# A nanobody against a nucleoid-associated protein

The surface this nanobody covers is a patch of helices and loops, with a little strand, where exposed leucines lie among acidic side chains. It belongs to a nucleoid-associated protein from a marine sediment metagenome, and the sequence may represent just one domain.

Target sequence: MNKKIVGESGAGLVKITLNYLGKAIQVEIDDLIFKETDKQLVSDLFVAALNNVFEKYDTIIKEQIAKTYGIGKNTSLPPLMPGTNGFKN

Starting nanobody: QVQLQESGGGLVQPGGSLRLSCAASGFTISDSLLRWYRQAPGEEREFVAFINRDGDYTNYADSVKGRFTISRDNGKNTLYLQMNSLKPEDTAVYFCVAVSRRARTSWGQGTQVTVSS

Computed backbone of the complex, before any changes:
Amino acid sequence: MNKKIVGESGAGLVKITLNYLGKAIQVEIDDLIFKETDKQLVSDLFVAALNNVFEKYDTIIKEQIAKTYGIGKNTSLPPLMPGTNGFKN
Amino acid sequence: QVQLQESGGGLVQPGGSLRLSCAASGFTISDSLLRWYRQAPGEEREFVAFINRDGDYTNYADSVKGRFTISRDNGKNTLYLQMNSLKPEDTAVYFCVAVSRRARTSWGQGTQVTVSS
Repeated sequence: MNKKIVGESGAGLVKITLNYLGKAIQVEIDDLIFKETDKQLVSDLFVAALNNVFEKYDTIIKEQIAKTYGIGKNTSLPPLMPGTNGFKN
Repeated sequence: QVQLQESGGGLVQPGGSLRLSCAASGFTISDSLLRWYRQAPGEEREFVAFINRDGDYTNYADSVKGRFTISRDNGKNTLYLQMNSLKPEDTAVYFCVAVSRRARTSWGQGTQVTVSS
């Protein structure tokens, strides 16, 4: 698929892109991160970007599955990715 | 409660100056990366300026280089943006952003800057 899902953290300091198969295909790191010496802050930003993109992936793909197979908008689906919210509706 | 509050916006003529302040409460900015963004009506938010935790590295959008200066005063828990030589295209709502441990990202409510004759 050529469609992409982008998650971010730190107001854009780290961005992680998945394709619609859930494969990570790009990580964008703001150059300003490389000036930061606090390794824990940098690590936290990556974790948050991963969780953000997983949340978006789960929401978007569950909505697409619901539309494709005629599942009602109020049907709940289990999470597609670890640590994400399930389909909401 | 963690909050950022901008102030210092207003109406100014082209070529004028303003100093924006962003006061933090509920956390200390000494552990935070600090940025200014701006958003004009109907546009996406645009990066303006960045200052690192130590205050010894700053970076600016090309459109504001040489005119704007970001600074921080950790003792007053406040971020600043000095804006000189203002142009009509600088008209926007200006937001401060703090990025802290655990990737906590806090946004201010915004302060309006209007540059017109």

All structures and outcomes here are computed, and none has been tested by experiment. Residues are numbered sequentially along each chain, without an antibody numbering scheme. Every mutation is in the nanobody, and each variant is compared with the parent sequence, the best design up to that point.

## Thr105→Met

Thr105 in CDR3 rests against the target's Gly10. What happens when the longer, less polar methionine replaces it?

The mutation is predicted to be tolerated, and the parent sequence stays. The variant has no reliable pose, so methionine's contacts are unknown.

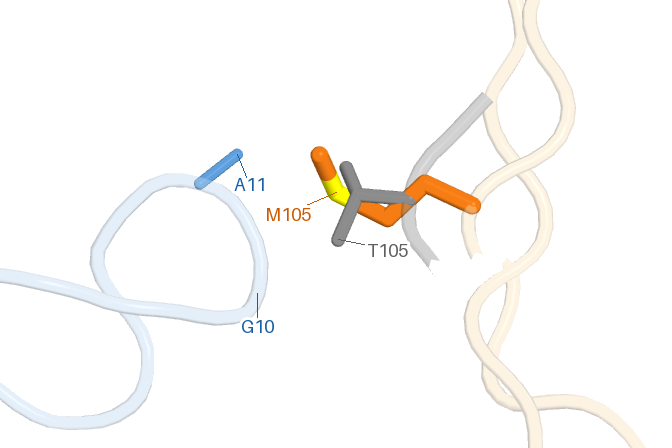
Thr105→Met near target Gly10 and Ala11, with the old side chain gray, the new one orange and the target's residues blue. Dashes in these pictures mark polar contacts in a single prediction; only those that persist from model to model count as bonds in the text.

## Tyr57→Trp/Arg101→Gly

Tyr57 in CDR2 lies against target Leu32 and Lys35. Arg101 in CDR3 forms a salt bridge with target Asp38 and touches target Gln40 and Leu41. How does enlarging the ring while deleting the arginine side chain play out?

Predicted binding hardly moves, and neither mutation is kept. The pose is uncertain. Glycine cannot form the salt bridge, so that bridge may be dispensable, unless tryptophan compensates.

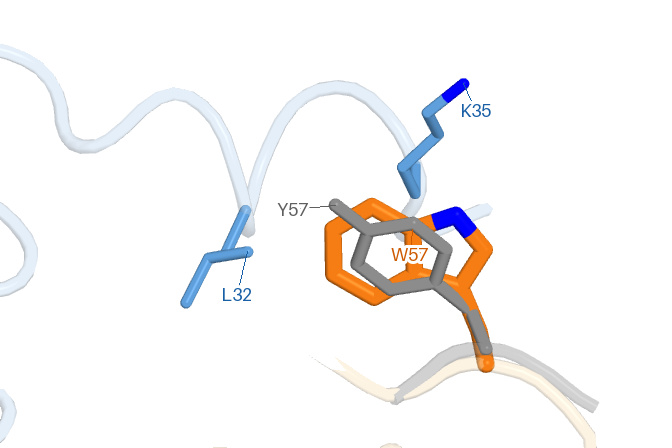
Tyr57→Trp with target Leu32 and Lys35.

## Tyr57→Arg

What follows if the tyrosine ring against target Leu32 and Lys35 gives way to a positive chain?

This too is predicted to be tolerated, leaving the parent sequence in place. No dependable pose emerges, but the result suggests that a ring is not essential here.

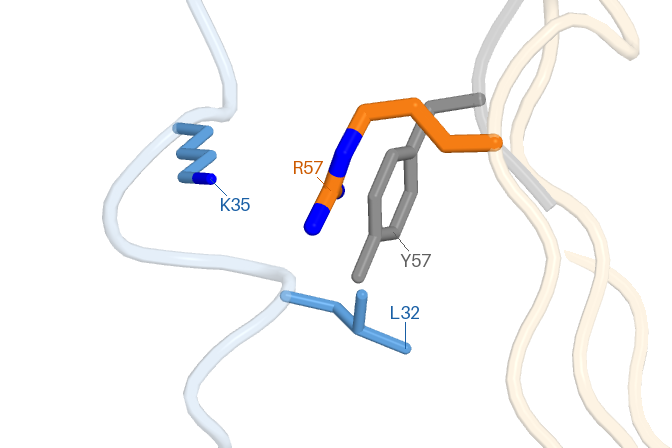
Tyr57→Arg with target Leu32 and Lys35.

## Val99→Lys

Val99 in CDR3 nestles against target Gly10, Leu13 and Leu45. How does lysine fare there?

It is predicted to weaken binding, so valine stays. Although the variant cannot be placed with confidence, a likely reason is the cost of burying a charge against two leucines.

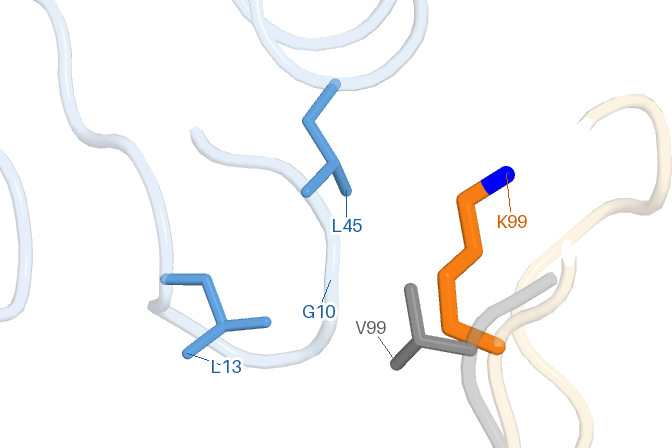
Val99→Lys with target Gly10, Leu13 and Leu45.

## Leu33→Asn/Phe50→Met

Leu33 in CDR1 touches target Leu41, and Phe50 in CDR2 touches target Leu32. What does a polar amide at the first site do alongside a flexible chain at the second?

The pair scores about level with the parent sequence and is set aside. Asn33 meets target Leu32 and hydrogen-bonds to target Glu36, while Met50 keeps the Leu32 contact. However, the nanobody's Asn59 leaves target Leu32, and its Arg101 leaves target Gln40 and Leu41. Gains and losses may cancel.

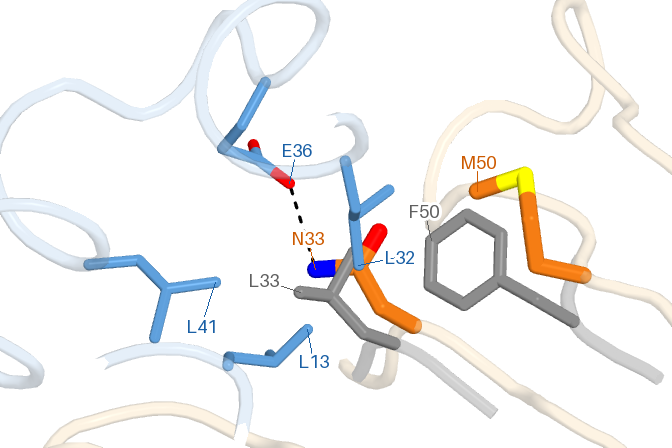
Leu33→Asn/Phe50→Met with target Leu13, Leu32, Glu36 and Leu41.

## Phe50→Tyr

Does adding a hydroxyl to the ring that touches target Leu32 matter?

Predicted binding is essentially unchanged, and phenylalanine remains. Tyr50 covers the same leucine, while the nanobody's Asn59 loses contact with it. The hydroxyl finds no evident partner, which may explain the lack of benefit.

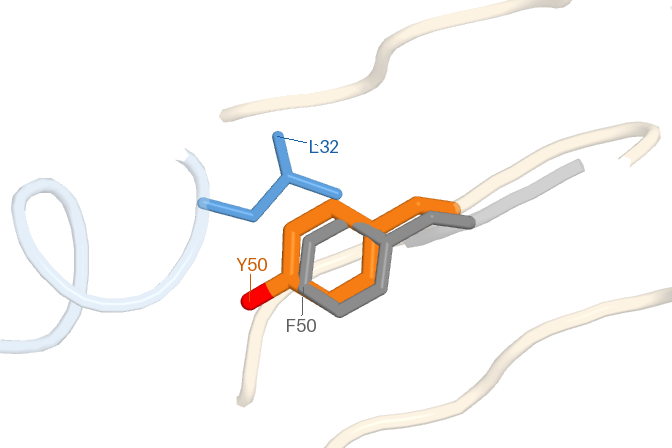
Phe50→Tyr with target Leu32.

## Leu33→Lys

Leu33 contacts target Leu41, with acidic target residues nearby. What is the effect of a positive charge here?

The mutation is predicted to be damaging and is dropped. Without a trustworthy pose, the reason is conjecture. Neutral asparagine was tolerated alongside Met50, so lysine's charge or length among the target's leucines is a likelier problem than polarity alone.

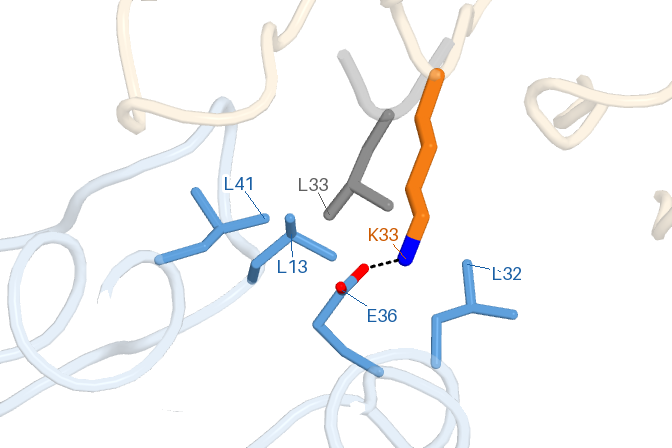
Leu33→Lys with target Leu13, Leu32, Glu36 and Leu41.

## Ser32→Tyr/Ser100→Asn

The nanobody's Ser32 in CDR1 has no consistent target contact, and Ser100 in CDR3 only grazes target Leu41. What comes of enlarging both?

This variant is inferior by the score, so both serines stay. Its pose is unresolved. Extra bulk might disturb the loops, but neither mutation can be singled out.

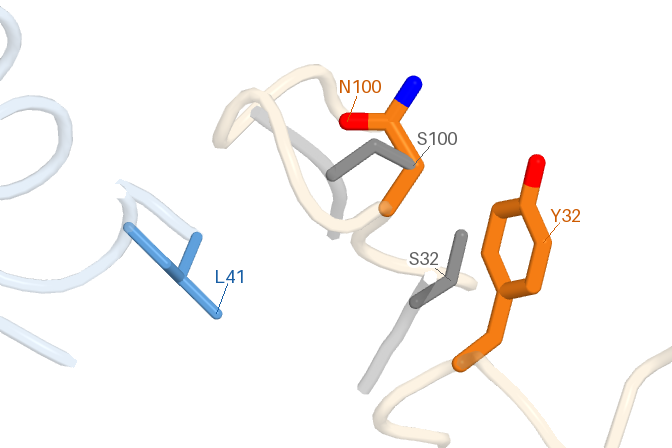
Ser32→Tyr/Ser100→Asn with target Leu41.

## Asn59→Leu

Asn59 in CDR2 sits against target Leu32. How does a hydrophobic side chain of similar size compare?

It is predicted to be tolerated, without displacing the parent sequence. Leu59 keeps the contact. Elsewhere, the nanobody's Arg35 trades its salt bridge with target Asp30 for a hydrogen bond to the backbone of target Gly10. Tyr57 also loses target Leu32, and Val99 loses target Leu13, perhaps offsetting any gain.

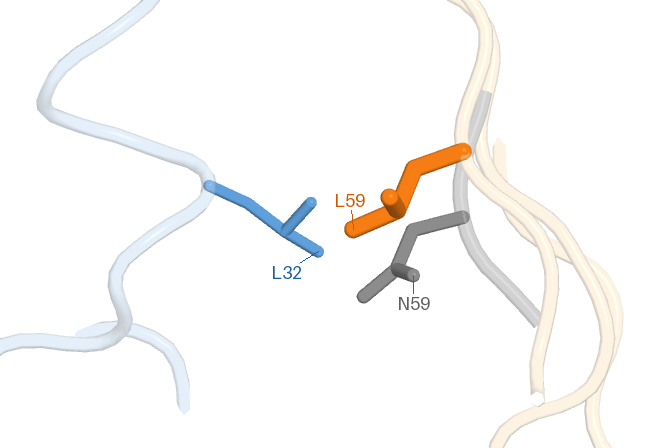
Asn59→Leu with target Leu32.

## Arg101→Lys/Ala103→Pro

Arg101 pairs with target Asp38 and touches target Gln40 and Leu41, while Ala103 lies on target Asp44 and Leu45. How does CDR3 respond to a different positive group and a rigid proline?

Together they are predicted to weaken binding, and both are discarded. No pose is secure. Since an earlier variant tolerated losing Arg101, suspicion falls on proline distorting the loop, though this variant does not isolate it.

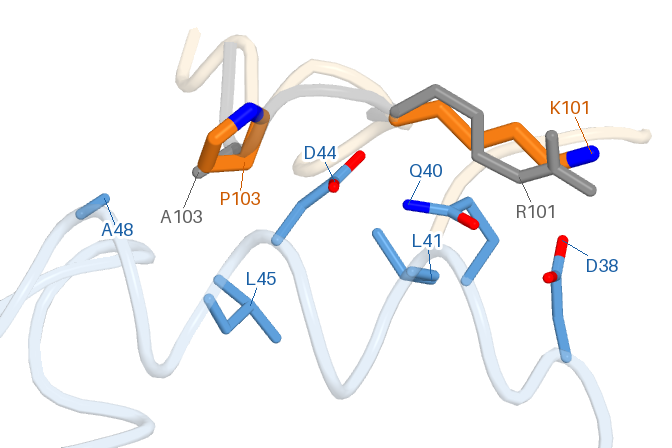
Arg101→Lys/Ala103→Pro with target Asp38, Gln40, Leu41, Asp44, Leu45 and Ala48.

## Ala103→Lys

Ala103 touches both an acid and a leucine, target Asp44 and Leu45. Which way does lysine tip the balance?

The prediction is weaker binding, so alanine is retained. The variant's placement is uncertain. Lysine could in principle pair with the aspartate, but there may be too little room against this helix.

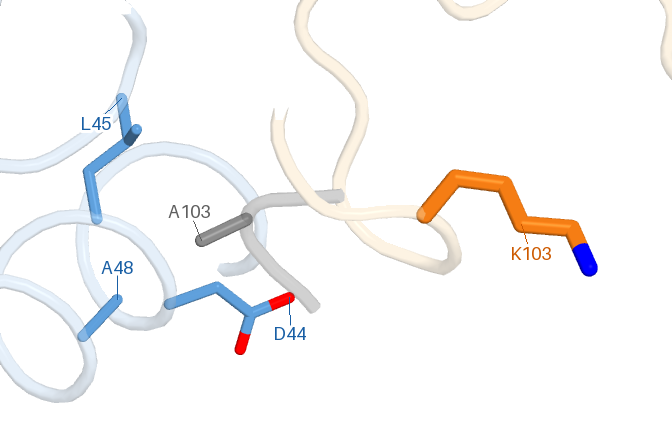
Ala103→Lys, laid onto the parent sequence's pose, with target Asp44, Leu45 and Ala48.

## Arg101→Trp

What if a large neutral ring replaces the arginine that contacts target Asp38, Gln40 and Leu41?

The score is about the same, and the parent sequence stands. Tryptophan's contacts cannot be assigned reliably, but this single mutation supports the inference that position 101 need not be charged.

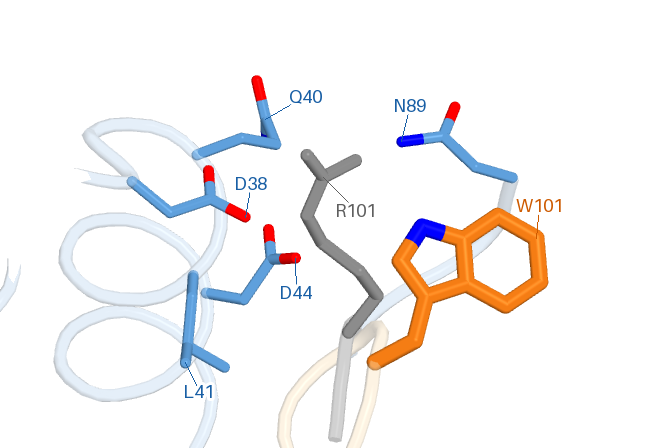
Arg101→Trp with target Asp38, Gln40, Leu41, Asp44 and Asn89.

## Val97→Leu

Val97, at the base of CDR3, just brushes target Ala11. What does one more carbon do?

It is predicted to strengthen binding, and this variant becomes the parent sequence. Leu97 now packs against target Ala11, plausibly filling a gap.

Other contacts shift too. Leu33 reaches target Leu13, and Asn52 hydrogen-bonds to the backbone of target Lys35. Arg53 swaps its salt bridge with target Glu36 for a backbone hydrogen bond, and framework Tyr37 loses its hydrogen bond to the backbone of target Ala11.

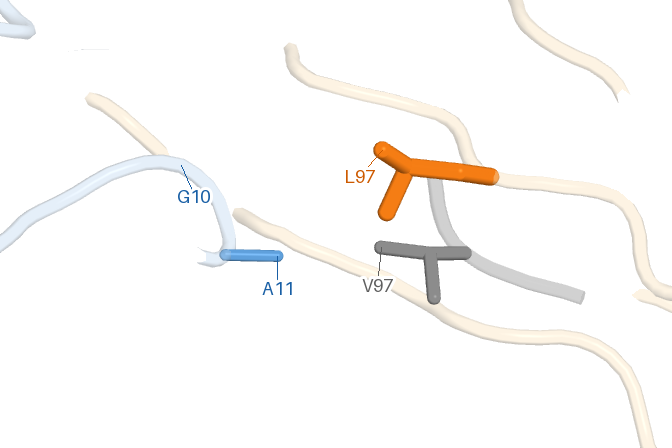
Val97→Leu with target Gly10 and Ala11.

## Asn52→Glu

Asn52 in CDR2 now hydrogen-bonds to the backbone of target Lys35 and touches target Glu36. How is a glutamate received?

The mutation is predicted to be damaging, so Asn52 stays. Glu52 lands close to target Glu36, where the like charges probably repel. A carboxylate also cannot donate a hydrogen bond as the amide can.

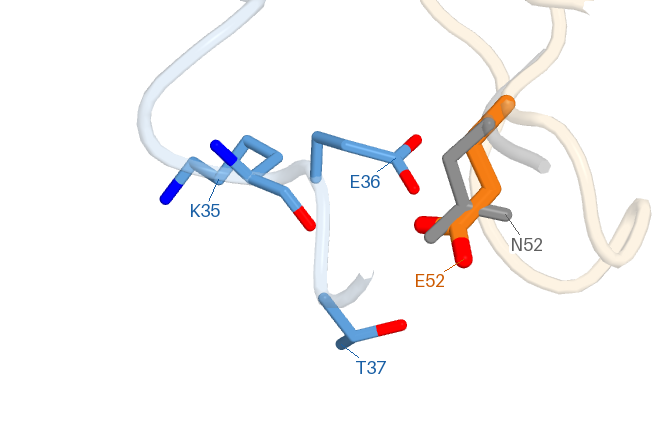
Asn52→Glu with target Lys35, Glu36 and Thr37.

## Arg35→Phe/Phe50→Asn

Arg35 in CDR1 lies on target Leu13 and forms a salt bridge with target Asp30, while Phe50 touches target Leu32. What results from adding a ring at the first position and removing one at the second?

The variant is superior by the score, and both mutations are carried forward. Phe35 contacts target Leu13 and Leu32, and Asn50 still touches the latter. Leu33 shifts from target Leu13 to Leu32, and Arg53 regains its salt bridge with target Glu36. Phe47 loses contact with target Leu32, and Asn52 loses its hydrogen bond.

Covering two leucines may be worth more than the Asp30 salt bridge, with the smaller Asn50 making room, but the two effects cannot be separated.

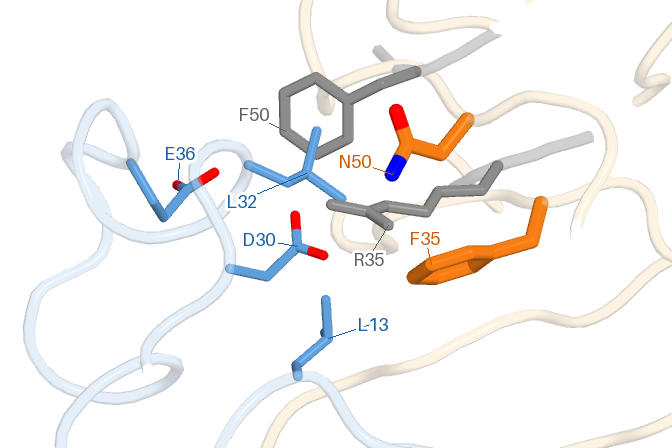
Arg35→Phe/Phe50→Asn with target Leu13, Asp30, Leu32 and Glu36.

## Asp31→His/Ile51→Met

The nanobody's Asp31 in CDR1 skims target Leu41, and Ile51 in CDR2 skims target Leu32. What is the effect of changing these peripheral residues?

The pair is predicted to be advantageous and is kept. Both new residues remain marginal to the interface, so their own contacts do not explain the gain. Leu33 adds a contact with target Glu36, Asn52 recovers its hydrogen bond, and Arg53 bonds to target Glu36 through the backbone. Ala103 leaves target Leu45. Removing a negative charge near an acidic surface may help, as might a subtle shift in the loops.

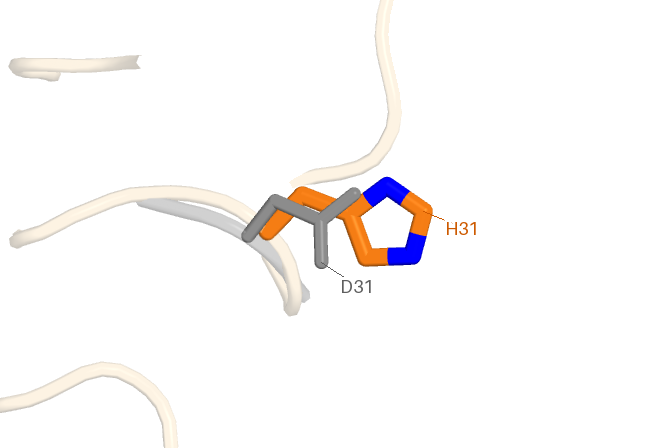
Asp31→His, with no target residue close enough to be drawn.

## The resulting design

The best design carries Asp31→His/Arg35→Phe/Phe50→Asn/Ile51→Met/Val97→Leu. It is far superior to the starting nanobody by the score, although its predicted interface is only moderately confident.

Final nanobody: QVQLQESGGGLVQPGGSLRLSCAASGFTISHSLLFWYRQAPGEEREFVANMNRDGDYTNYADSVKGRFTISRDNGKNTLYLQMNSLKPEDTAVYFCLAVSRRARTSWGQGTQVTVSS

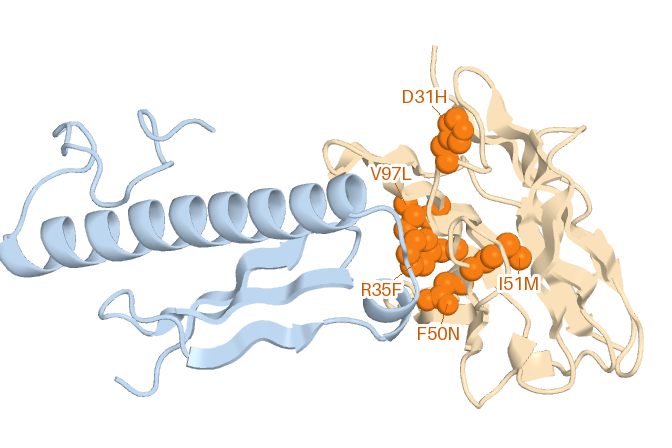
The whole final complex, with the target pale blue, the nanobody pale orange and the side chains that differ from the start as orange spheres.

## What this target wants

The predictions favor nonpolar cover for the target's leucines. In the final model, Leu33 lies on target Leu32 and Leu41, Phe35 on target Leu13, and Val99 on target Gly10 and Leu45. Leucine is preferred to valine at nanobody position 97, though its contact with target Ala11 is not evident in the final model. Positions 50 and 57 flank target Leu32 and accept varied side chains.

Around the acidic loop, the models favor a neutral hydrogen-bonding residue at nanobody position 52. Beside it, Arg53 forms salt bridges with target Glu36 and Asp38 and a hydrogen bond with target Thr37, although it was never varied. Arg101 also pairs with target Asp38 but appears replaceable, and the backbone of Arg102 bonds to target Asp44.

The predictions argue against lysine at nanobody positions 33, 99 and 103, against glutamate at 52, and against the pairs Tyr32/Asn100 and Lys101/Pro103. Despite the target's acidic side chains, positive charge appears to belong beside the acidic loop, with uncharged side chains over the leucines.